# Designing a minibinder for an Aquabacterium PEP-CTERM protein

The starting design is a helical minibinder of 82 residues that lays its first helix across the target, a PEP-CTERM sorting domain-containing protein from Aquabacterium sp. All structures and binding outcomes here are computer predictions rather than measurements.

Target: MNRHHILALFAACALTATAHASPVVMPTNTGTVTLDSGNFATGILSGPVGEYGCFTGAHVSACTPATLQLGVLGSDLSNGLVLGLDGSITLALPAVGPTIYLWEAGTGLTDIGSPRVSVHTAAGWSVEHTYAAEHAKPVLNDTQPSGYPTNFGVFDATDFGLGKDVLIDAIRISACCGNTAHVDILAVAAAPAVPEPTSLMLALPGLALLGWQRRRAAQKSGVEA

Starting design: MSELERAKQKKAAVLHRLDGFEYAAEETGNEEALKVIEELREEQKKATPETIDEVIEKLQEAWEKYVGPFPDPDSFKKIDKA

Computed backbone of the complex, before any changes:
């Protein structure tokens, strides 16, 4: 391998590392969440199938490869994919944790879709879980320029009977369930697990005790010298 | 893109636009518009490649009657061109 090939390899690695290091602030129903740009869906693994459409706010667009990617990949909330009758899509996710965030376009609580969801882990595809229409909540202080309300929902691996430490590397989202069901996808992200309150209760006192011990050790070692 | 695939995209796009229409109608409490929207949802379900353009025309007419100028009236034509 000559020096030109080695330099090209390092340049490619550097570009990849730079691409996923950017913080992204996303709206939620209680405020905001800061994610890495690399936490968002990275590719379309299959579909969309059934009835589906692409949009920018209130504007319809043809689903080309470019408009599909704008609609379901990355953190952009201006572009989306509507899944209608028998509509389904499968997306690749970074395997960073068991938590999935979904942003949807909706017209309020009565028009929020009822997504059917399955997730992929090292154990394969999970059972499908159907979420109620109210699973997603309006984001706080919605400022989207599209004129459509933005809704935010959270899925967790434990909803599928999986462990709380599994890594989700793909998601399948389908429109539920009967004649009028649909879902308007804006963005999908994976996230690490949030520590349980009991674990925080043990970790915080432990860190405080360690800090106290270090201060005591420094005082006993004759810092007054 | 096949005629069937274009019709499926148009049907899904109509669902998205009806959500926006319903939002506008709910904001003003317009019960007559909400009833028309329910009728259009039923027509969207039944629509075929041969009838979906008629449903789109009805959606545009109803929007103009109850809300105002239809936003981006050429938007559905983008599906025909793809």
């Amino acid at each position: 391998m000559n020096r030109h090939h080695i330099l090209a390899l390092f340049a490619a690695c550097a570009l990849t590392a730079t691409a996923h290091a950017s913080p992204v602030v996303m709206p939620t129903n209680t405020g905001t969440v800061t994610l890495d740009s690399g936490n968002f869906a990275t590719g379309i693994l299959s579909g969309p199938v059934g009835e589906y459409g692409c949009f920018t706010g209130a504007h319809v667009s043809a689903c080309t490869p470019a408009t599909l990617q704008l609609g379901v990949l990355g953190s952009d909330l201006s572009n989306g994919l509507v899944l209608g009758l028998d509509g389904s899509i499968t997306l690749a996710l970074p395997a960073v944790g068991p938590t999935i965030y979904l942003w949807e376009a909706g017209t309020g609580l009565t028009d929020i879709g009822s997504p059917r969801v399955s997730v992929h882990t090292a154990a394969g595809w999970s059972v499908e879980h159907t979420y109620a229409a109210e699973h997603a909540k309006p984001v706080l202080n919605d400022t989207q320029p599209s004129g459509y309300p933005t809704n935010f929902g959270v899925f967790d691996a434990t909803d599928f009977g999986l462990g709380k430490d599994v890594l989700i590397d793909a998601i399948r989202i389908s429109a539920c369930c009967g004649n009028t069901a649909h879902v308007d996808i804006l963005a999908v992200a994976a996230a690490p697990a949030v520590p349980e309150p009991t674990s925080l209760m043990l970790a915080l006192p432990g860190l405080a005790l360690l800090g106290w011990q270090r201060r005591r050790a420094a005082q006993k070692s004759g810092v007054e010298a | 893109m096949s005629e069937l695939e274009r019709a499926k995209q148009k049907k899904a796009a109509v669902l998205h636009r009806l959500d926006g229409f319903e939002y506008a109608a709910e904001e003003t409490g317009n019960e007559e518009a909400l009833k028309v929207i329910e009728e259009l949802r039923e027509e969207q379900k039944k629509a075929t490649p041969e009838t979906i353009d008629e449903v789109i025309e009805k959606l545009q007419e109803a929007w103009e009657k109850y809300v105002g100028p239809f936003p981006d009236p050429d938007s559905f034509k983008k599906i025909d061109k793809a």

Early in that helix, binder Lys11 forms a salt bridge with target Glu51. Midway along, binder His16 sits among target Phe55, Val82 and Tyr148. The binder's fourth helix and the loop before it meet a target loop around Val60.

1. The first round combines Ala13Tyr and His16Ile in the binder's first helix. Ala13 rests on target Val60, while His16 adds a hydrogen bond with the target's Gly57 backbone to its packing. The pair is predicted to bind far worse. Tyr13 still meets target Val60, though binder Arg17 no longer does. Ile16 keeps the histidine's packing partners and adds target Asp184, but its side chain cannot hydrogen bond, which may be part of the cost.

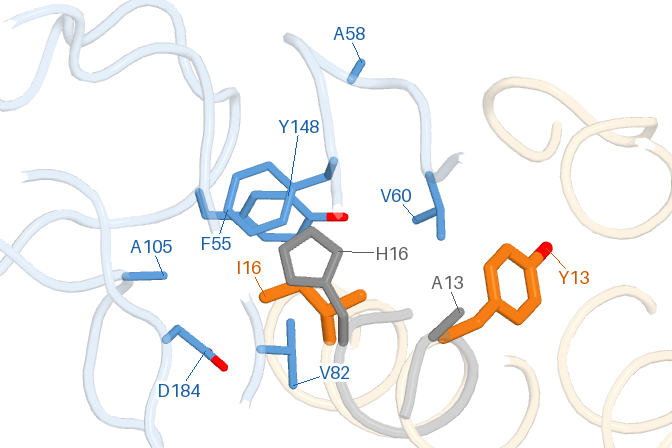
His16Ile and Ala13Tyr near target Phe55, Val60 and Tyr148, with old side chains gray, new ones orange and target residues blue. Throughout, dashed lines are the polar contacts of just the one model drawn; only those that persist from model to model count as bonds in the text.

2. Lys11Arg, His16Phe and Asp72Glu alter three polar links, to target Glu51, Gly57 and His59 respectively. The result is computed to be highly unfavorable, and the binder cannot be placed reliably. Two replacements preserve charge, so suspicion falls on the loss of histidine, although longer side chains could also misalign the other links.

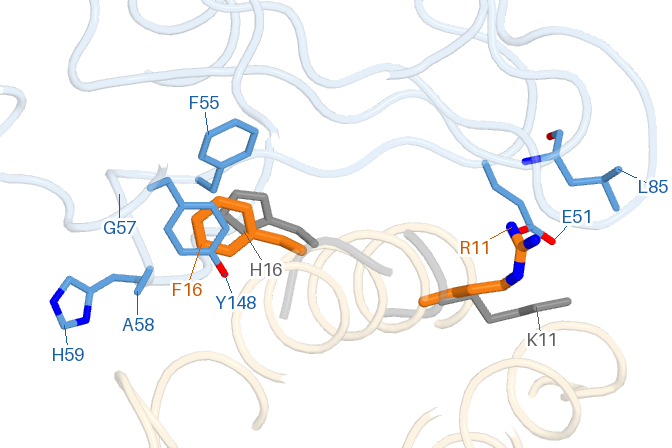
His16Phe and Lys11Arg overlaid on the earlier pose, near target Glu51, Phe55 and Gly57.

3. Ala12Val enlarges a residue lying against target Glu51 and Tyr52, while Arg41Leu changes one in the second helix that grazes target Asp111 and His182. Predicted binding is much worse. Val12 adds target Val82 and Leu41 finds target Leu109, but the binder shifts and its Gln9 loses hold of target Tyr52 and Cys63. A branched side chain at position 12 may lever the helix out of place.

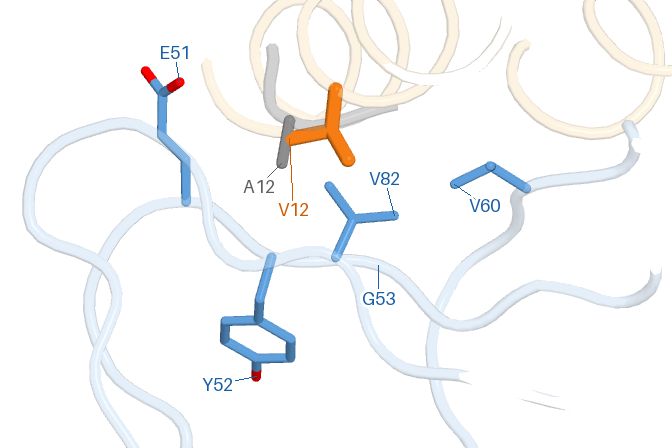
Ala12Val beside target Glu51, Tyr52 and Val82.

4. His16Phe returns with Asp19Ser and Lys45Glu. Asp19 hydrogen bonds to target His182 but lies near the target's like-charged Asp111 and Asp184, and Lys45 leans on target Asn179. The combination is computed to be strongly unfavorable, with no dependable binding position. Any relief of charge repulsion seems too small to offset what is lost.

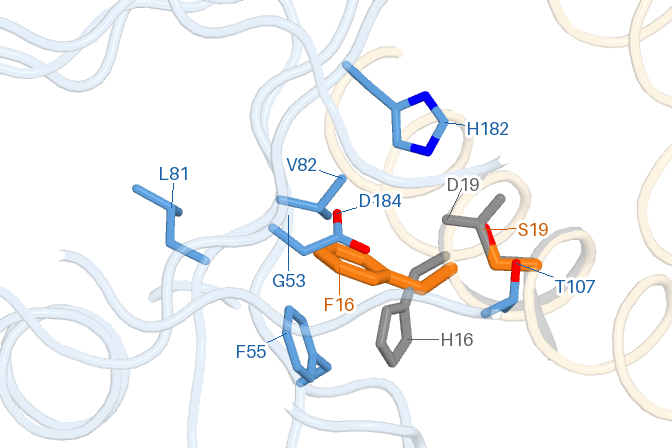
His16Phe and Asp19Ser overlaid on the earlier pose, near target Phe55, His182 and Asp184.

5. Glu5Ile and Glu26Leu put hydrophobic residues at opposite ends of the first helix, where the glutamates only brush target Tyr52 and Thr107. This variant is predicted to bind far worse. Its placement is uncertain, and such faint original contacts do not explain the drop.

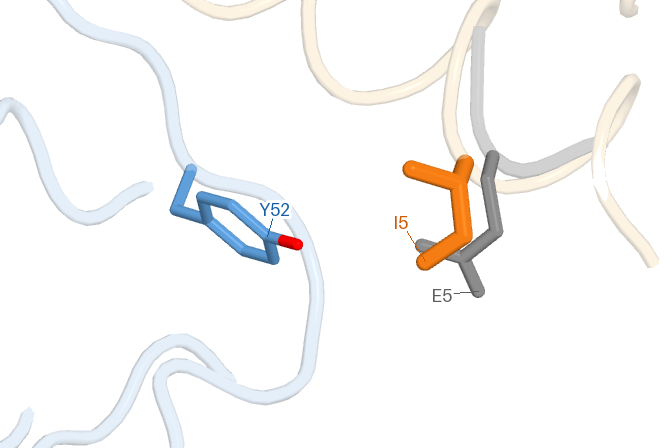
Glu5Ile overlaid on the earlier pose, beside target Tyr52.

6. His16Tyr and Gly20Val add bulk on successive helical turns facing target Tyr148, which the histidine contacts and the glycine hardly reaches. Computed binding falls sharply, and no clear arrangement emerges. The larger side chains may crowd this surface.

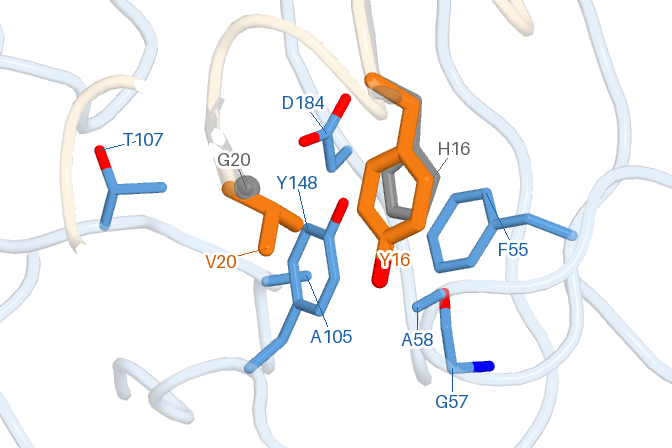
His16Tyr and Gly20Val overlaid on the earlier pose, near target Phe55 and Tyr148.

7. Next come Arg17Val, Glu26Thr and Ser75Leu. Arg17 hydrogen bonds to the target's Ala58 backbone and, like Ser75, touches target Val60, while Glu26 skims target Thr107. The set is predicted to bind worse. Thr26 reaches target Leu109, and both Leu75 and binder His16 meet target Val60, but Val17 makes only glancing contacts. Valine is probably too short to span the gap to the loop.

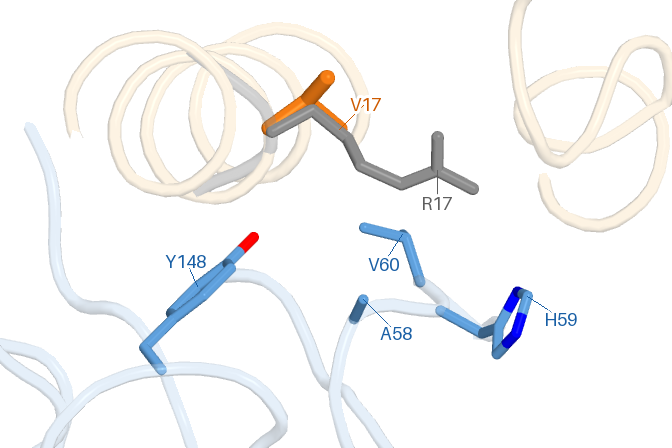
Arg17Val opposite target Ala58, Val60 and Tyr148.

8. Lys11Asp, Ala12Thr and His16Val change the residues facing target Glu51, Tyr52 and Phe55. Together they are computed to be very unfavorable, leaving no trustworthy structure of the complex. Plausibly, Asp11 repels the glutamate that lysine attracted, while Val16 lacks histidine's hydrogen-bonding ring.

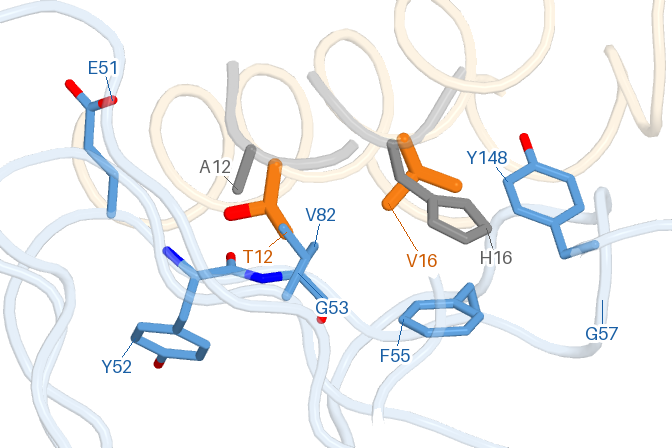
His16Val and Ala12Thr overlaid on the earlier pose, near target Tyr52, Phe55 and Gly57.

9. This round tries Leu15Lys, Asp72His and Lys78Trp. Leu15 lies against target His182, Asp72 hydrogen bonds to target His59, and Lys78 lightly touches target Val60 and Ala62. The prediction is for much worse binding. With the binder's position unresolved, the loss cannot be traced to any one replacement.

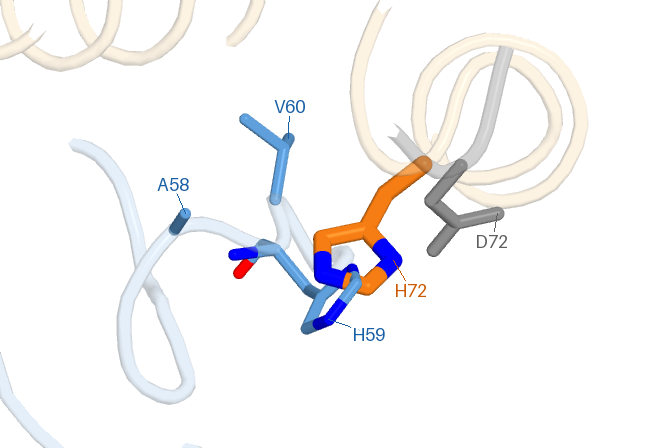
Asp72His overlaid on the earlier pose, beside target Ala58, His59 and Val60.

10. Ala12Ile, His16Phe and Asp19Thr run along the helix face that meets target Tyr52, Phe55 and His182. They are computed to be highly unfavorable, and the fit is uncertain. Crowding at position 12 and disrupted hydrogen bonds at 16 and 19 could all contribute.

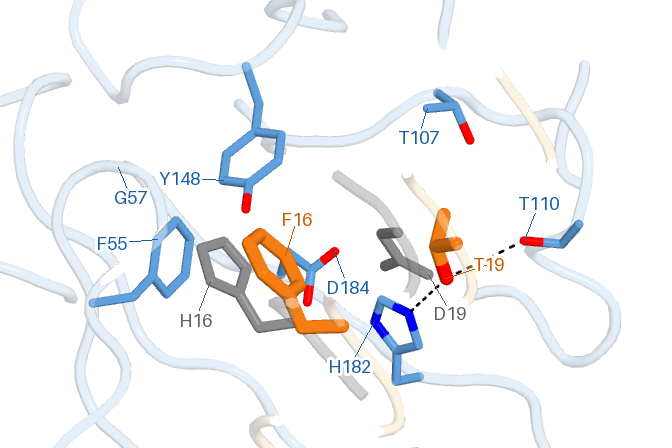
His16Phe and Asp19Thr with target Phe55, Tyr148 and His182.

11. Lys8Tyr, Gln9Met and Lys78Met make three sites less polar. Lys8 rests against target Glu51, Gln9 touches target Tyr52 and hydrogen bonds to the target's Cys63 backbone, and Lys78 sits at the interface rim. The variant is predicted to bind far worse and has no reliable placement. Methionine cannot reproduce glutamine's hydrogen bond, one possible cause.

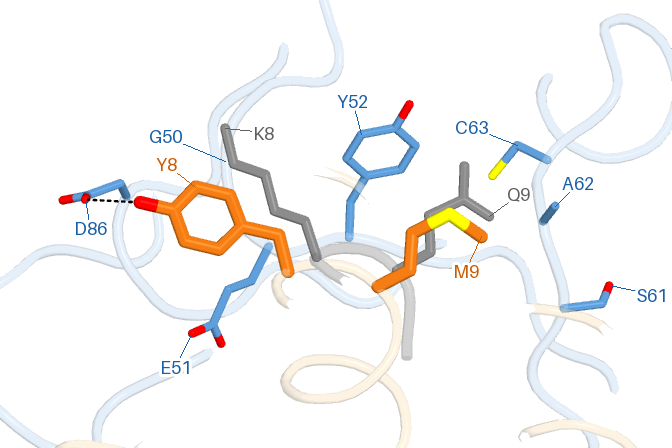
Gln9Met and Lys8Tyr with target Glu51, Tyr52 and Cys63.

12. His16Leu and Lys45Ala replace the ring bonded to target Gly57 and the long chain touching target Asn179. Predicted binding drops steeply, with no well-defined complex. Hydrophobic bulk alone may be a poor substitute for histidine.

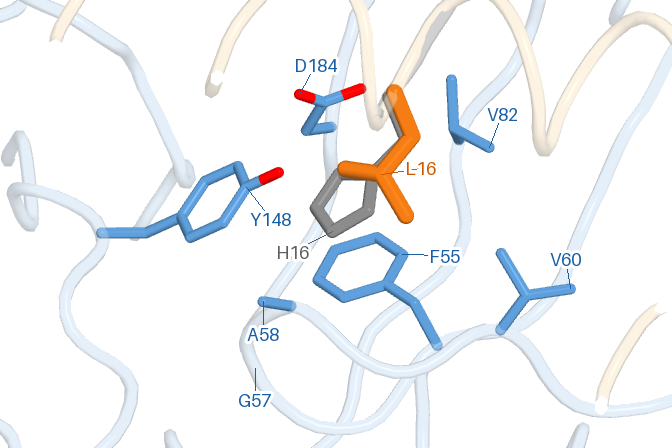
His16Leu overlaid on the earlier pose, among target Phe55, Gly57 and Tyr148.

13. Glu5Arg reverses a charge at the fringe of target Tyr52, and Leu15Tyr enlarges the residue against target His182. The pair is computed to be strongly unfavorable. No credible placement is found, but after the lysine in round 9, this hints that position 15 suits a moderately sized nonpolar side chain.

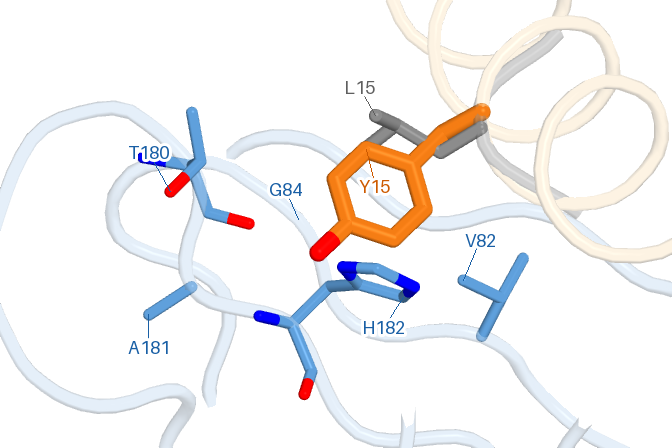
Leu15Tyr overlaid on the earlier pose, near target Val82 and His182.

14. Lys45Val shortens the second helix's contact with target Asn179, and Ser75Gly removes a fourth-helix side chain touching target Val60. This design is predicted to bind better, and both replacements carry forward into the best design so far. Val45 keeps its contact and Gly75 only grazes the target. Binder Asp72 gains a hydrogen bond to the target's Val60 backbone, and binder Asp19 is no longer close to target Asp111. Glycine may let the neighboring loop settle, though the two replacements are not tested separately.

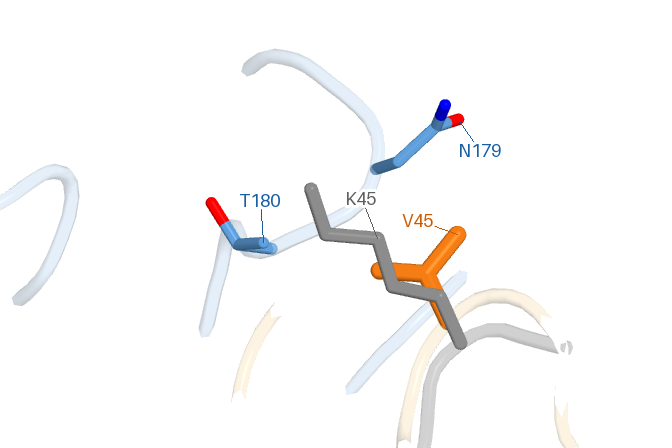
Lys45Val beside target Asn179 and Thr180.

15. Lys8Arg, His16Leu and Gln44Arg are made on that design. Lys8 contacts target Glu51, Gln44 just reaches it, and His16 still bonds to target Gly57. The outcome is computed to be very unfavorable. Arg44 gains a salt bridge to target Glu51 and a hydrogen bond to the target's Asn179 backbone, but Arg8 loosens, and binder Gln9 and Phe76 lose packing. Leu16 fits among the same neighbors and its backbone bonds to target Tyr148, yet the Gly57 bond is gone. These losses apparently outweigh the new links.

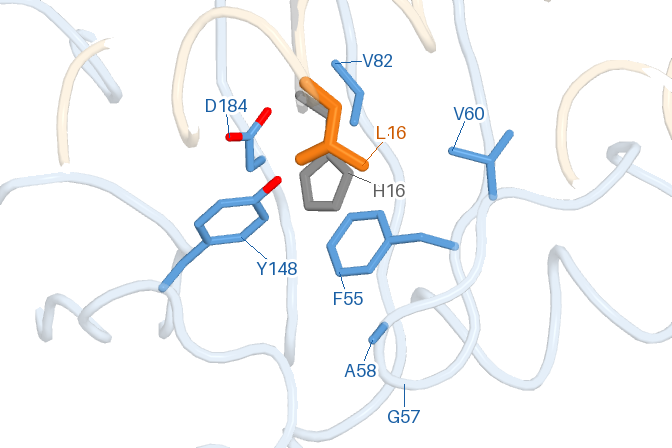
His16Leu among target Phe55, Gly57, Val82 and Tyr148.

16. Ala13Val, Arg17Phe and Lys78Arg all border one target loop. Ala13 and Arg17 touch its Val60, while Arg17 and Lys78 hydrogen bond to its backbone at Ala58 and Val60 respectively. The trio is computed to be favorable and joins the best design so far. Val13 adds target Gly53, Phe17 loses the hydrogen bond but spans target Ala58, Val60 and Pro145, and Arg78 keeps the lysine's bond. Binder His16 gains a hydrogen bond to target Asp184 while leaving target Val82, and binder Asp72 loses its bond to target His59. Fuller nonpolar packing around the loop is a likely benefit.

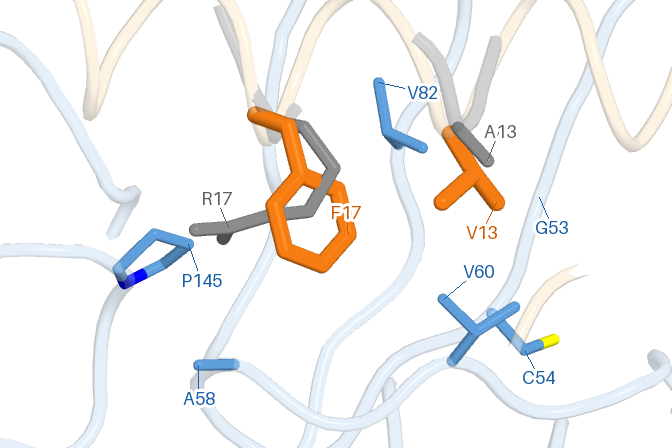
Arg17Phe and Ala13Val against target Gly53, Ala58, Val60 and Pro145.

17. Asp19Leu and Arg78Leu remove two charges. Asp19 bonds to target His182 close to target Asp184, and Arg78 bonds to the target's Val60 backbone. Predicted binding is essentially unchanged, so neither is kept. Both hydrogen bonds disappear, while Leu19 nestles against target Ala105, Gly106 and Tyr148, and binder Glu26 bonds to target Thr110. New contacts and reduced repulsion may balance the losses.

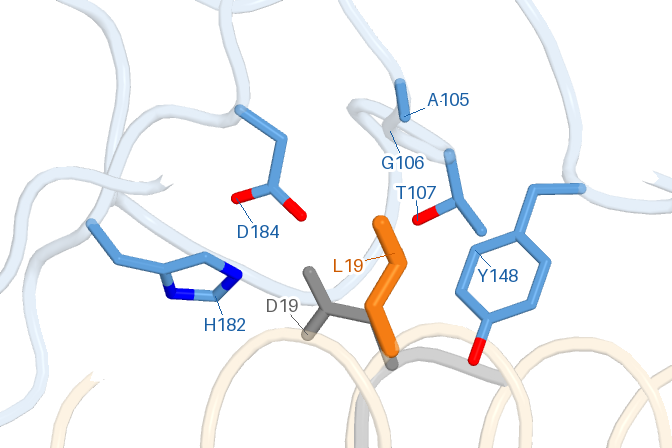
Asp19Leu near target Ala105, Gly106, Tyr148 and His182.

18. Gly20Asn, Glu22Lys and Tyr23His sit late in the first helix. Gly20 and Glu22 make only marginal contacts, whereas Tyr23 covers target Gly147, Tyr148 and Pro149. The variant is predicted to bind worse. Asn20 meets target Tyr148, Lys22 stays peripheral, and His23 touches target Thr107 and Pro149. The smaller ring may cover this loop less well.

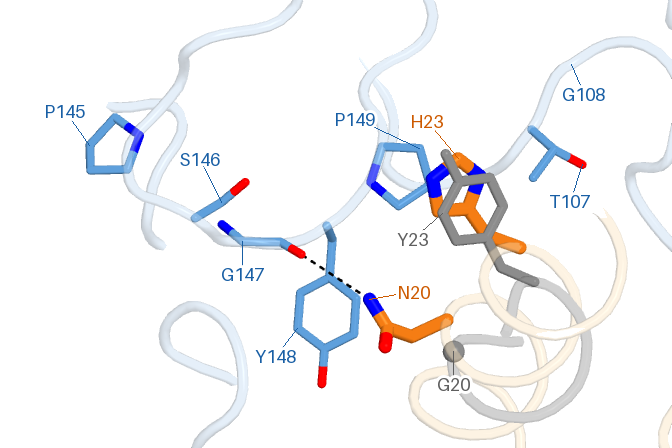
Tyr23His and Gly20Asn near target Thr107, Tyr148 and Pro149.

The best design overall comes from round 16 and carries Ala13Val, Arg17Phe, Lys45Val, Ser75Gly and Lys78Arg. It is predicted to bind far better than the start, with a confidently modelled interface.

Final design: MSELERAKQKKAVVLHFLDGFEYAAEETGNEEALKVIEELREEQVKATPETIDEVIEKLQEAWEKYVGPFPDPDGFKRIDKA

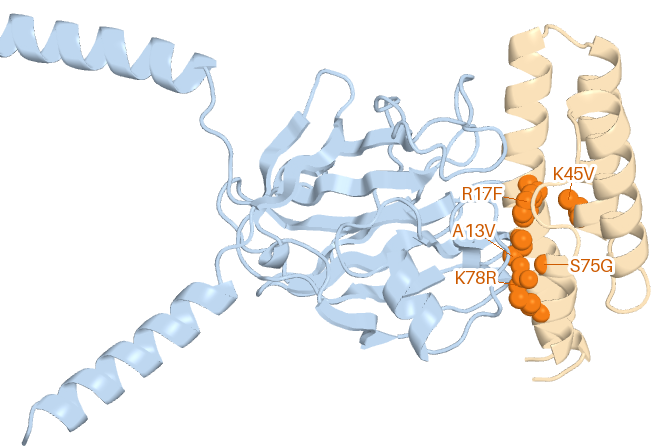
The final complex, with the target pale blue, the binder pale orange and side chains that differ from the start as orange spheres.

Against this target, the predictions favor a helix centered on binder His16, whose ring fits against target Phe55 and Tyr148 while hydrogen bonding to target Gly57 and Asp184. Around it, they favor a positive Lys11 for target Glu51, a polar Gln9 for the target's Cys63 backbone, a small Ala12 against target Tyr52, a nonpolar Leu15 on target His182 and an aromatic Tyr23 over target Pro149.

At the target's Val60 loop, the favored combination is nonpolar packing from binder Val13 and Phe17, hydrogen bonds to the loop's backbone from binder Asp72 and Arg78, and glycine at position 75. Valine suffices at binder position 45, and position 19 appears able to trade a hydrogen bond for packing.

The predictions argue against replacing His16 with aliphatic or larger aromatic residues, enlarging Ala12, shortening position 17 to valine or making both Glu5 and Glu26 hydrophobic. Every round changes several residues, so each preference is an inference, and the case for keeping His16 is the most consistently repeated.